# Reshaping a nanobody against PqqD, swap by swap

The target is PqqD from Rubrobacter, a peptide chaperone in pyrroloquinoline quinone biosynthesis. Its binding site combines a loop stretch from Glu34 to Asn40, helical residues including Thr42, Glu74, Phe78 and Arg81, and Lys27 on a nearby strand.

Target sequence: MDVQVLSTSRPRLARQARTQWDPVREKRVLLSPEGVLILNETGARIIELCDGERTVGEIVERLRERYERVVEEEVCDFIARLAARRLVEVKDG

Starting nanobody: QVQLVESGGGLVQAGDSLTLSCAASGRTLFVNAMGWFRQHPGKEREFVASIYLDDGRTYYADSVKGRFTISRDDVKNMVYLQMNSLKPEDTAVYYCAAADIVKDVSAPEEYDYWGQGTQVTVSS

Predicted starting complex, target first:
């Protein structure tokens, strides 16, 4: 299933996925029907920002507050990979 | 978008050591895990070792445990595979791989990015 992610898209964490604190790993993990998924800190931050209300452009601006070399295309590509795994739902804004 | 470049392969004798290196470059903002897989002639790629870049936690295939050590460079998205006590059955093409999202570090389908591979040949 092709998922196109644009700056105006409003990604939302899929209802079958949720974040949880994992005390053993000392990090947030993503729970899904596939199992426990591990992301790096930046990837986990994107998941937190996928609330169905923020556009990708707004997500990028929030990431730039904390990380230096955030490229919008890279964020769009990552969200598209999440959507391909059915971890995120994407609607055009 | 992530480029992986392996180095350090070669021809050695049983009992020798080798160190493989893998440098990741490009769009590495989301890279979470890096690892090594190997492919024997006519076989599927098999897991060798992996490491999470954020906390340094490592995983090894049973066949290499105690002989191989994976490590990372915290400053760069770079990993090493120290291979000690090499055996002829370690002969394979070794591939570096990297992933953004990981459920099972031993599963090659979890890895989004792959290097071109480097040959390791261990003669008796």
């Amino acid at each position: 299933m092709d998922v196109q992610v644009l700056s105006t898209s409003r990604p939302r964490l899929a209802r079958q996925a949720r974040t949880q604190w994992d005390p053993v790993r000392e990090k947030r993990v993503l729970l899904s029907p596939e199992g426990v998924l591990i992301l790096n800190e930046t990837g986990a931050r994107i998941i937190e920002l996928c609330d169905g209300e923020r556009t990708v452009g707004e997500i990028v601006e929030r990431l730039r507050e904390r990380y230096e070399r955030v490229v919008e295309e890279e964020v769009c590509d990552f969200i598209a990979r999440l959507a391909a795994r059915r971890l995120v739902e994407v609607k055009d804004g | 978008q992530v480029q992986l470049v392996e180095s350090g392969g070669g021809l050695v004798q049983a009992g020798d050591s080798l160190t493989l290196s893998c440098a990741a470059s490009g769009r590495t903002l989301f890279v979470n895990a890096m690892g090594w897989f190997r492919q024997h002639p006519g076989k599927e790629r098999e897991f060798v070792a992996s490491i999470y870049l954020d906390d340094g936690r490592t995983y090894y295939a049973d066949s290499v445990k105690g002989r191989f050590t994976i490590s990372r460079d915290d400053v760069k998205n770079m990993v090493y595979l120290q291979m000690n006590s090499l055996k002829p059955e370690d002969t394979a093409v070794y591939y570096c791989a990297a992933a953004d999202i990981v459920k099972d570090v031993s599963a090659p389908e979890e890895y989004d990015y792959w290097g071109q591979g480097t040959q390791v040949t261990v003669s008796s």

Numbering runs sequentially along each chain rather than following an antibody scheme. All structures and binding outcomes here are computed, with no experiment behind them. Each mutant is compared with the parent sequence, meaning the best design so far.

## Thr28Ser/Val31Thr/Asp55Pro

In the binder's CDR1, Thr28 grazes target Glu74 and Val31 makes a backbone hydrogen bond to target Asn40. In CDR2, Asp55 forms a salt bridge with target Lys27. Do these swaps weaken binding?

Result: Yes, predicted binding is weaker. Ser28 and Thr31 behave like their predecessors, but Pro55 cannot form the salt bridge, and binder Arg27 loses its own. Those lost charge pairs may explain the drop.

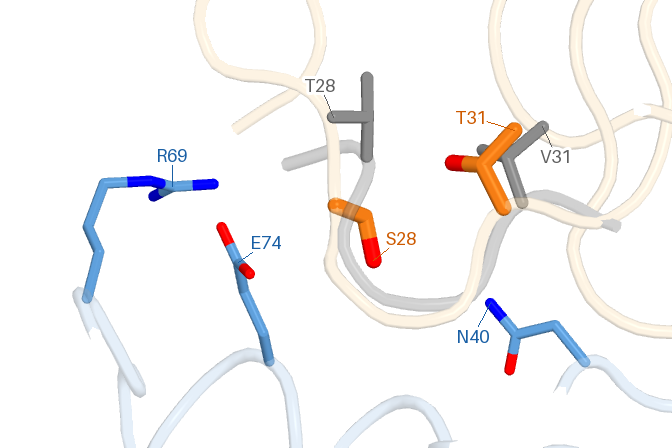
Val31Thr and Thr28Ser near target Asn40, Arg69 and Glu74, with old side chains gray, new ones orange and target residues blue. The close-ups each come from a single predicted structure, whose polar contacts are dashed; the text counts only contacts that most of the models share.

## Arg27Asn/Phe30His

Binder Arg27 pairs with target Glu73 and Asp77, while Phe30 nestles among target Thr42, Ile46, Val75 and Phe78. How does this mutant compare with the parent sequence?

Result: It falls far short in the prediction, with no reliable placement on the target. Removing salt bridges while making a hydrophobic contact more polar may be too much at once.

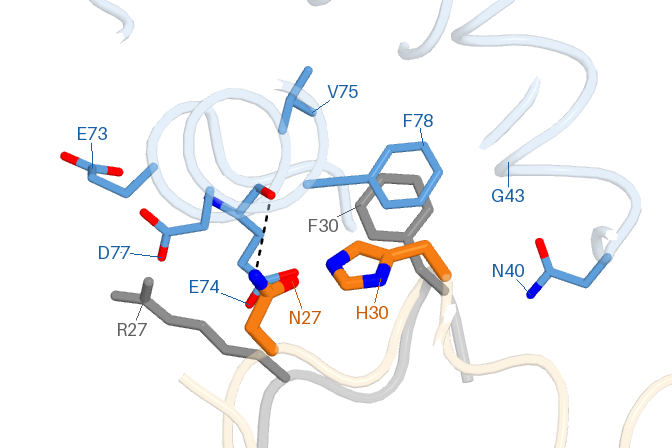
Phe30His and Arg27Asn with target Asn40, Glu73, Glu74, Asp77 and Phe78.

## Arg27Tyr/Asn32Thr

Besides its salt bridges, binder Arg27 rests against target Glu74. Asn32 hydrogen-bonds to the backbone of target Ile38. Good or bad for binding?

Result: Good, by prediction, and both swaps carry forward. Tyr27 hydrogen-bonds to the backbone of target Arg69 and Val71 and lies against Val71 and Glu74. Thr32 bonds to the target's Asn40 backbone. Close packing and backbone bonds plausibly outweigh the lost salt bridges.

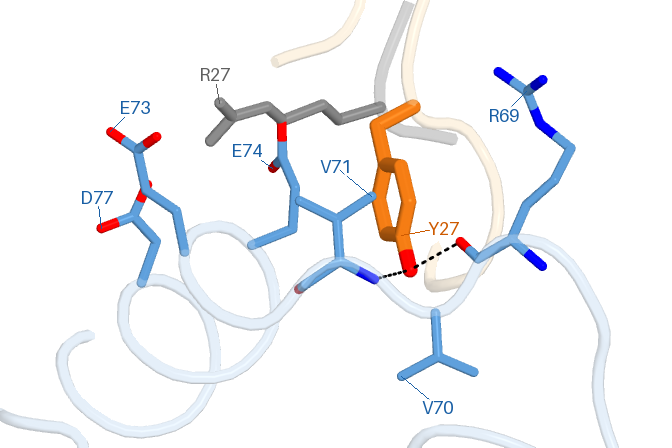
Arg27Tyr with target Arg69, Val71, Glu73, Glu74 and Asp77.

## Tyr27Arg/Asp100Tyr

Binder Tyr27 holds the target backbone at Arg69 and Val71. Asp100, in CDR3, touches target Phe78 and pairs with Arg81. Does binding improve?

Result: No, predicted binding declines. Arg27 regains target Glu73 but gives up the backbone bonds. Tyr100 leans on Phe78 and Arg81 without a salt bridge, although binder Asp112 picks one up. Either swap could be responsible.

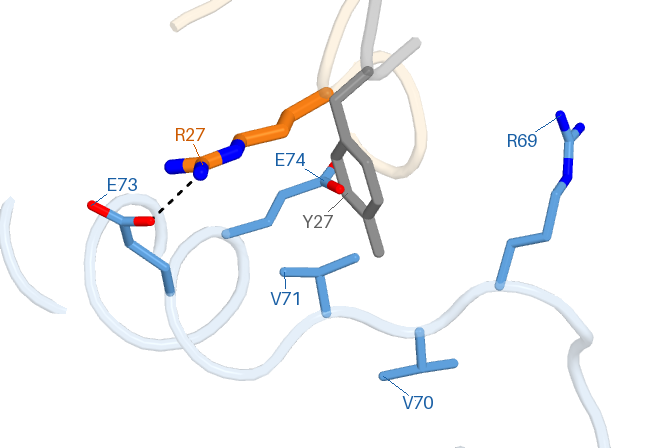
Tyr27Arg with target Arg69, Val71, Glu73 and Glu74.

## Asp54Tyr

Binder Asp54, in CDR2, forms a salt bridge with target Lys27. How does a tyrosine stack up?

Result: Roughly level in predicted binding, so Asp54 stays. The ring settles against target Lys27 and Ile38, perhaps making up in packing what it loses in charge.

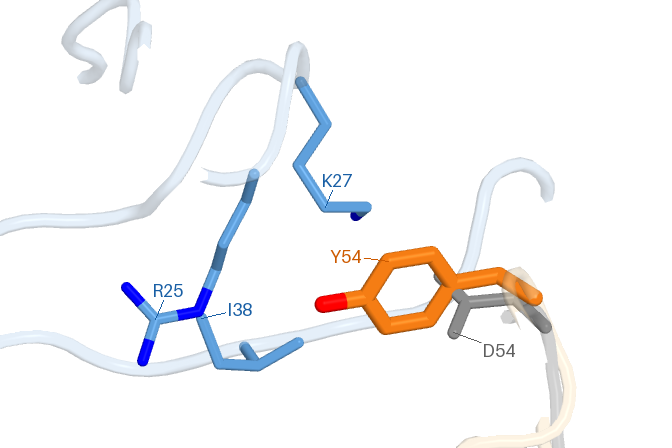
Asp54Tyr with target Arg25, Lys27 and Ile38.

## Tyr27Arg/Thr32Pro/Ile101Phe

Binder Tyr27 and Thr32 both bond to target backbone. Ile101, in CDR3, sits among target Leu37, Leu39, Phe78, Leu82 and Arg85. Is this mutant a weaker binder?

Result: Yes, it is predicted to be much weaker. Phe101 keeps those neighbors, but Arg27 and Pro32 lose the backbone bonds, and Arg27 approaches the like charge of target Arg81. The CDR1 changes look the likelier cause.

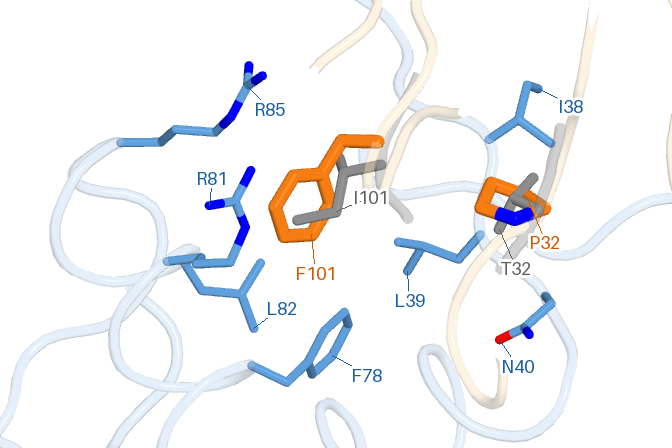
Ile101Phe and Thr32Pro with target Leu39, Asn40, Phe78, Leu82 and Arg85.

## Thr32Ser/Asp54Glu/Lys103Arg

Binder Thr32 contacts target Ile38 through Asn40, and Asp54 pairs with target Lys27. Lys103, in CDR3, touches target Leu37 and bonds to the Glu34 backbone. How does this trio compare?

Result: It closely matches the parent sequence in predicted affinity and is not kept. Ser32 and Arg103 lose their hydrogen bonds, while Glu54 retains the salt bridge and reaches the backbone of target Glu41, despite their like charges. Gains and losses may cancel.

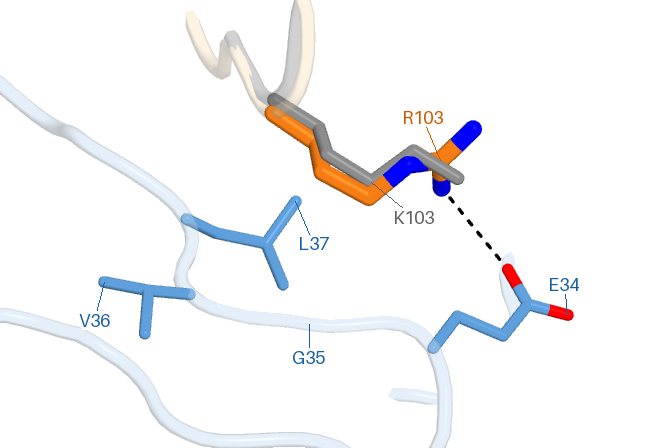
Lys103Arg with target Glu34, Gly35, Val36 and Leu37.

## Thr32Asn

Binder Thr32 lies against target Ile38 and Leu39 and bonds to the Asn40 backbone. Is restoring asparagine good or bad?

Result: Bad, according to the prediction. Asn32 bonds to the Ile38 backbone instead, and binder Phe30 gains a bond to target Asn40 while losing touch with Glu74. This single swap favors threonine, possibly because a compact side chain fits better here.

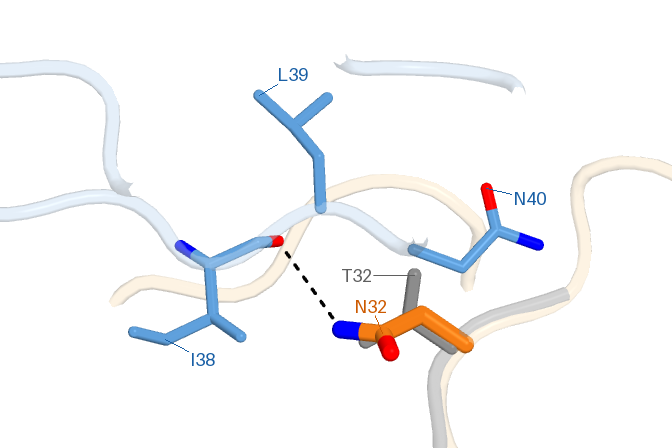
Thr32Asn with target Ile38, Leu39 and Asn40.

## Leu29Glu/Tyr59Trp/Lys103Phe

Binder Leu29 touches target Thr42 and makes a backbone bond to Asn40. Tyr59, in CDR2, has no consistent partner, and Lys103 meets target Glu34 and Leu37. Does binding improve?

Result: No, predicted binding drops sharply, and no dependable complex emerges. Glu29 might be repelled by the acidic target helix nearby, but the swaps cannot be separated.

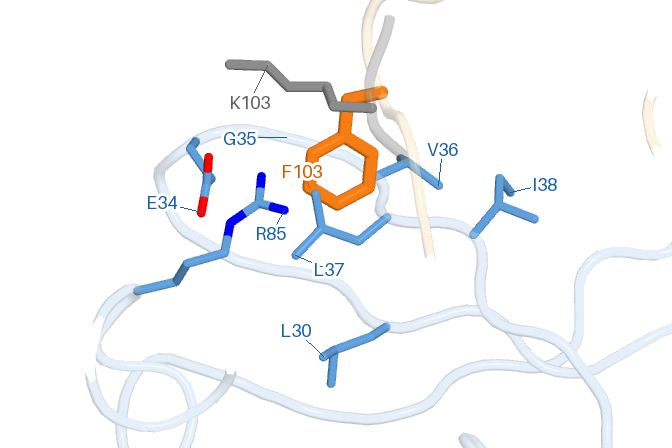
Lys103Phe, overlaid on the earlier design's pose, with target Glu34, Val36, Leu37 and Arg85.

## Phe30Leu

Binder Phe30 contacts target Thr42, Ile46, Glu74, Val75 and Phe78. Where does leucine stand against it?

Result: About level in the prediction, and Phe30 stays. Leu30 reaches only Thr42 and Phe78, suggesting that hydrophobic character matters more here than an aromatic ring.

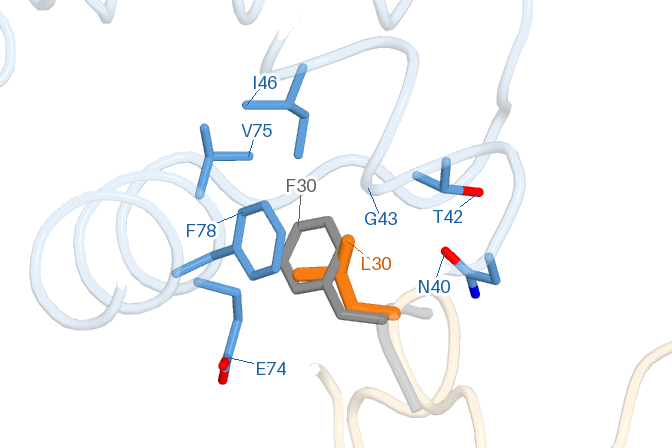
Phe30Leu with target Thr42, Ile46, Glu74, Val75 and Phe78.

## Tyr27Phe/Thr32Glu/Lys103Asn

Binder Tyr27, Thr32 and Lys103 each hydrogen-bond to target backbone, at Arg69 and Val71, at Asn40, and at Glu34 respectively. Do these swaps weaken binding?

Result: Yes, predicted binding is far weaker. Phe27 still lies against target Val71 and Glu74 but lacks a hydroxyl to bond with, while Glu32 and Asn103 only brush the target. The combined loss of hydrogen bonds and packing is the likely cause.

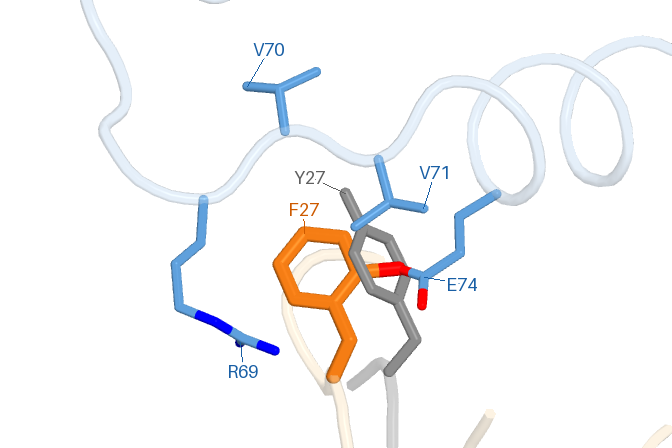
Tyr27Phe with target Arg69, Val70, Val71 and Glu74.

## Tyr113Phe

Binder Tyr113, in CDR3, hydrogen-bonds to target Arg81. How does phenylalanine compare?

Result: Predicted affinity is nearly the same, so Tyr113 remains. The ring rests against Arg81 without the bond, which suggests this hydroxyl adds little.

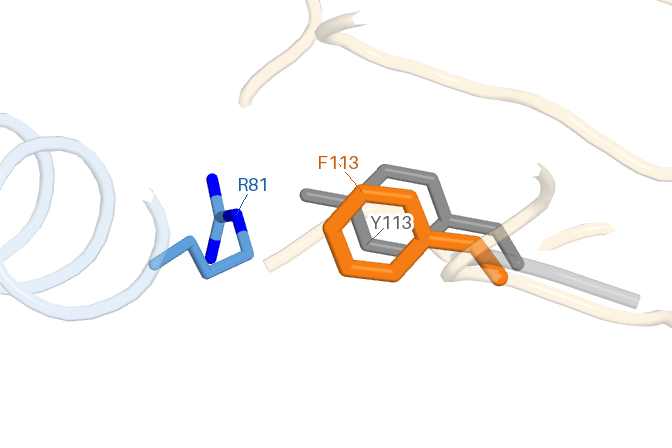
Tyr113Phe with target Arg81.

## Phe30Gln/Asp100Gly/Asp112Tyr

Binder Phe30 and Asp100 both touch target Phe78. Asp100 also pairs with target Arg81, which CDR3's Asp112 only grazes. Good or bad?

Result: Very bad in the prediction, with no trustworthy binding arrangement. A polar residue on the hydrophobic patch and the removal of acids near Arg81 could both contribute.

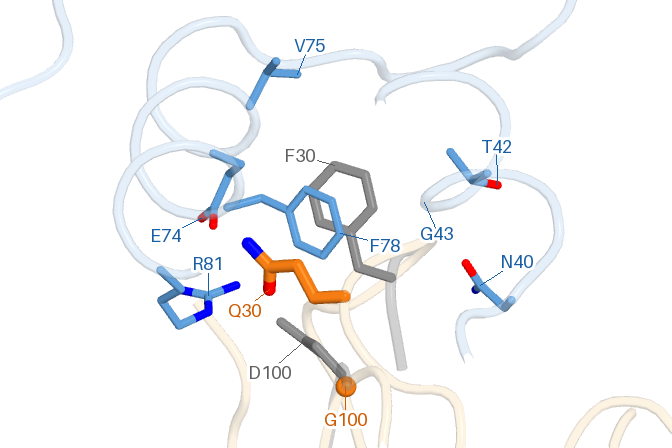
Phe30Gln and Asp100Gly, overlaid on the earlier design's pose, with target Thr42, Val75, Phe78 and Arg81.

## Ile101Phe

Binder Ile101 sits among target Leu37, Leu39, Phe78, Leu82 and Arg85, with a backbone bond to Arg85. Does phenylalanine alone improve binding?

Result: Yes, predicted binding improves, and Phe101 joins the parent sequence. It loses the backbone bond but keeps those neighbors and adds target Arg81, probably filling the hydrophobic hollow more fully. Its earlier poor showing therefore likely came from the accompanying Tyr27Arg/Thr32Pro.

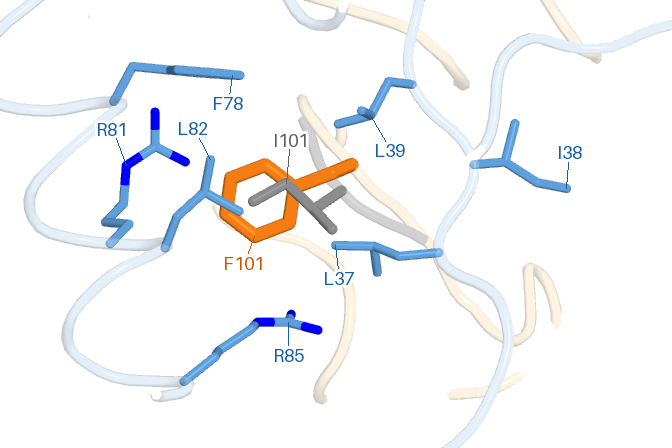
Ile101Phe with target Leu37, Leu39, Phe78, Arg81, Leu82 and Arg85.

## Val102Ile

Binder Val102, in CDR3, makes a backbone-to-backbone hydrogen bond with target Ile38. How does isoleucine stack up?

Result: Roughly level by prediction, so Val102 stays. The bond persists, as expected for a contact that does not use the side chain.

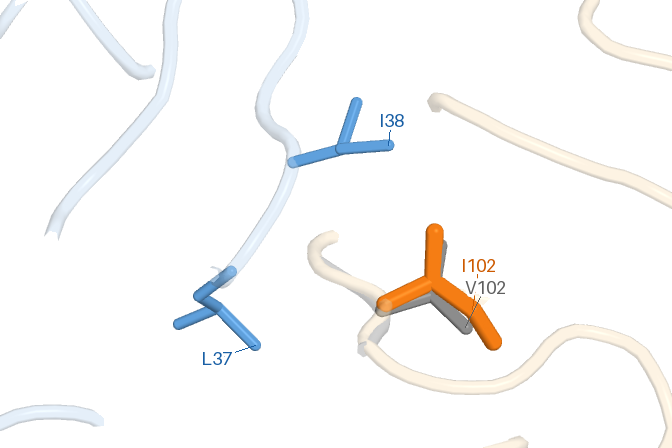
Val102Ile with target Leu37 and Ile38.

## Val31Leu/Tyr52Phe/Asp55Glu

Binder Val31 bonds through its backbone to target Asn40. In CDR2, Tyr52 touches target Lys27 and Ile38, and Asp55 pairs with Lys27. Is this mutant a weaker binder?

Result: No, it is predicted to be stronger, and all three swaps are kept. Leu31 and Glu55 preserve the old bonds, while Phe52 touches only Ile38. Elsewhere, binder Glu110 gains a salt bridge with target Arg85. Binder Arg57 moves away from the like charge of Lys27 but loses bonds to target Arg25 and Glu26. These contacts single out no one swap.

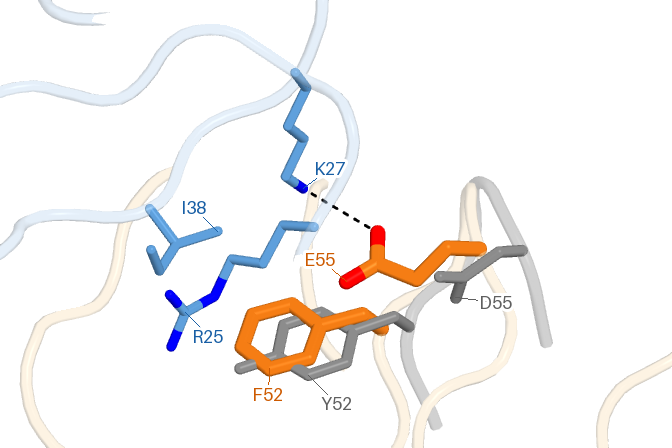
Tyr52Phe and Asp55Glu with target Arg25, Lys27 and Ile38.

## The design as a whole

The best design carries Arg27Tyr/Val31Leu/Asn32Thr/Tyr52Phe/Asp55Glu/Ile101Phe. It is predicted to bind far better than the starting nanobody, with a confidently modelled interface.

Best sequence: QVQLVESGGGLVQAGDSLTLSCAASGYTLFLTAMGWFRQHPGKEREFVASIFLDEGRTYYADSVKGRFTISRDDVKNMVYLQMNSLKPEDTAVYYCAAADFVKDVSAPEEYDYWGQGTQVTVSS

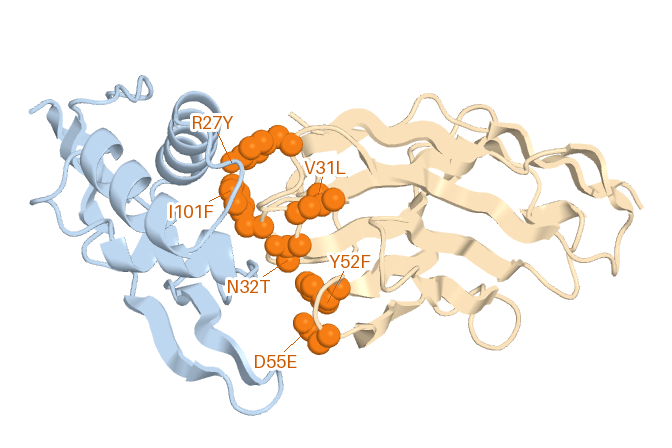
The whole complex, with the target pale blue, the binder pale orange and side chains that differ from the start as orange spheres.

## What PqqD wants from a binder

The predictions favor hydrophobic side chains on either side of target Phe78: phenylalanine or leucine at binder position 30, and phenylalanine over isoleucine at 101. They favor threonine over asparagine at 32, and the best designs have tyrosine at 27 to reach the backbone of target Arg69 and Val71. Backbone bonds from binder positions 29 to 31 and 102 hold target Asn40 and Ile38.

Around this core, the favored design places acids at 55, 100, 110 and 112 opposite target Lys27, Arg81 and Arg85, with binder Lys103 facing target Glu34. Binder positions 54, 102 and 113 tolerate the swaps tried.

The predictions argue against polar residues at 30, glutamate at 29 or 32, proline at 32 or 55, and giving up Tyr27 or Asp100. Each of those warnings comes from mutants with several swaps, so the individual blame remains uncertain.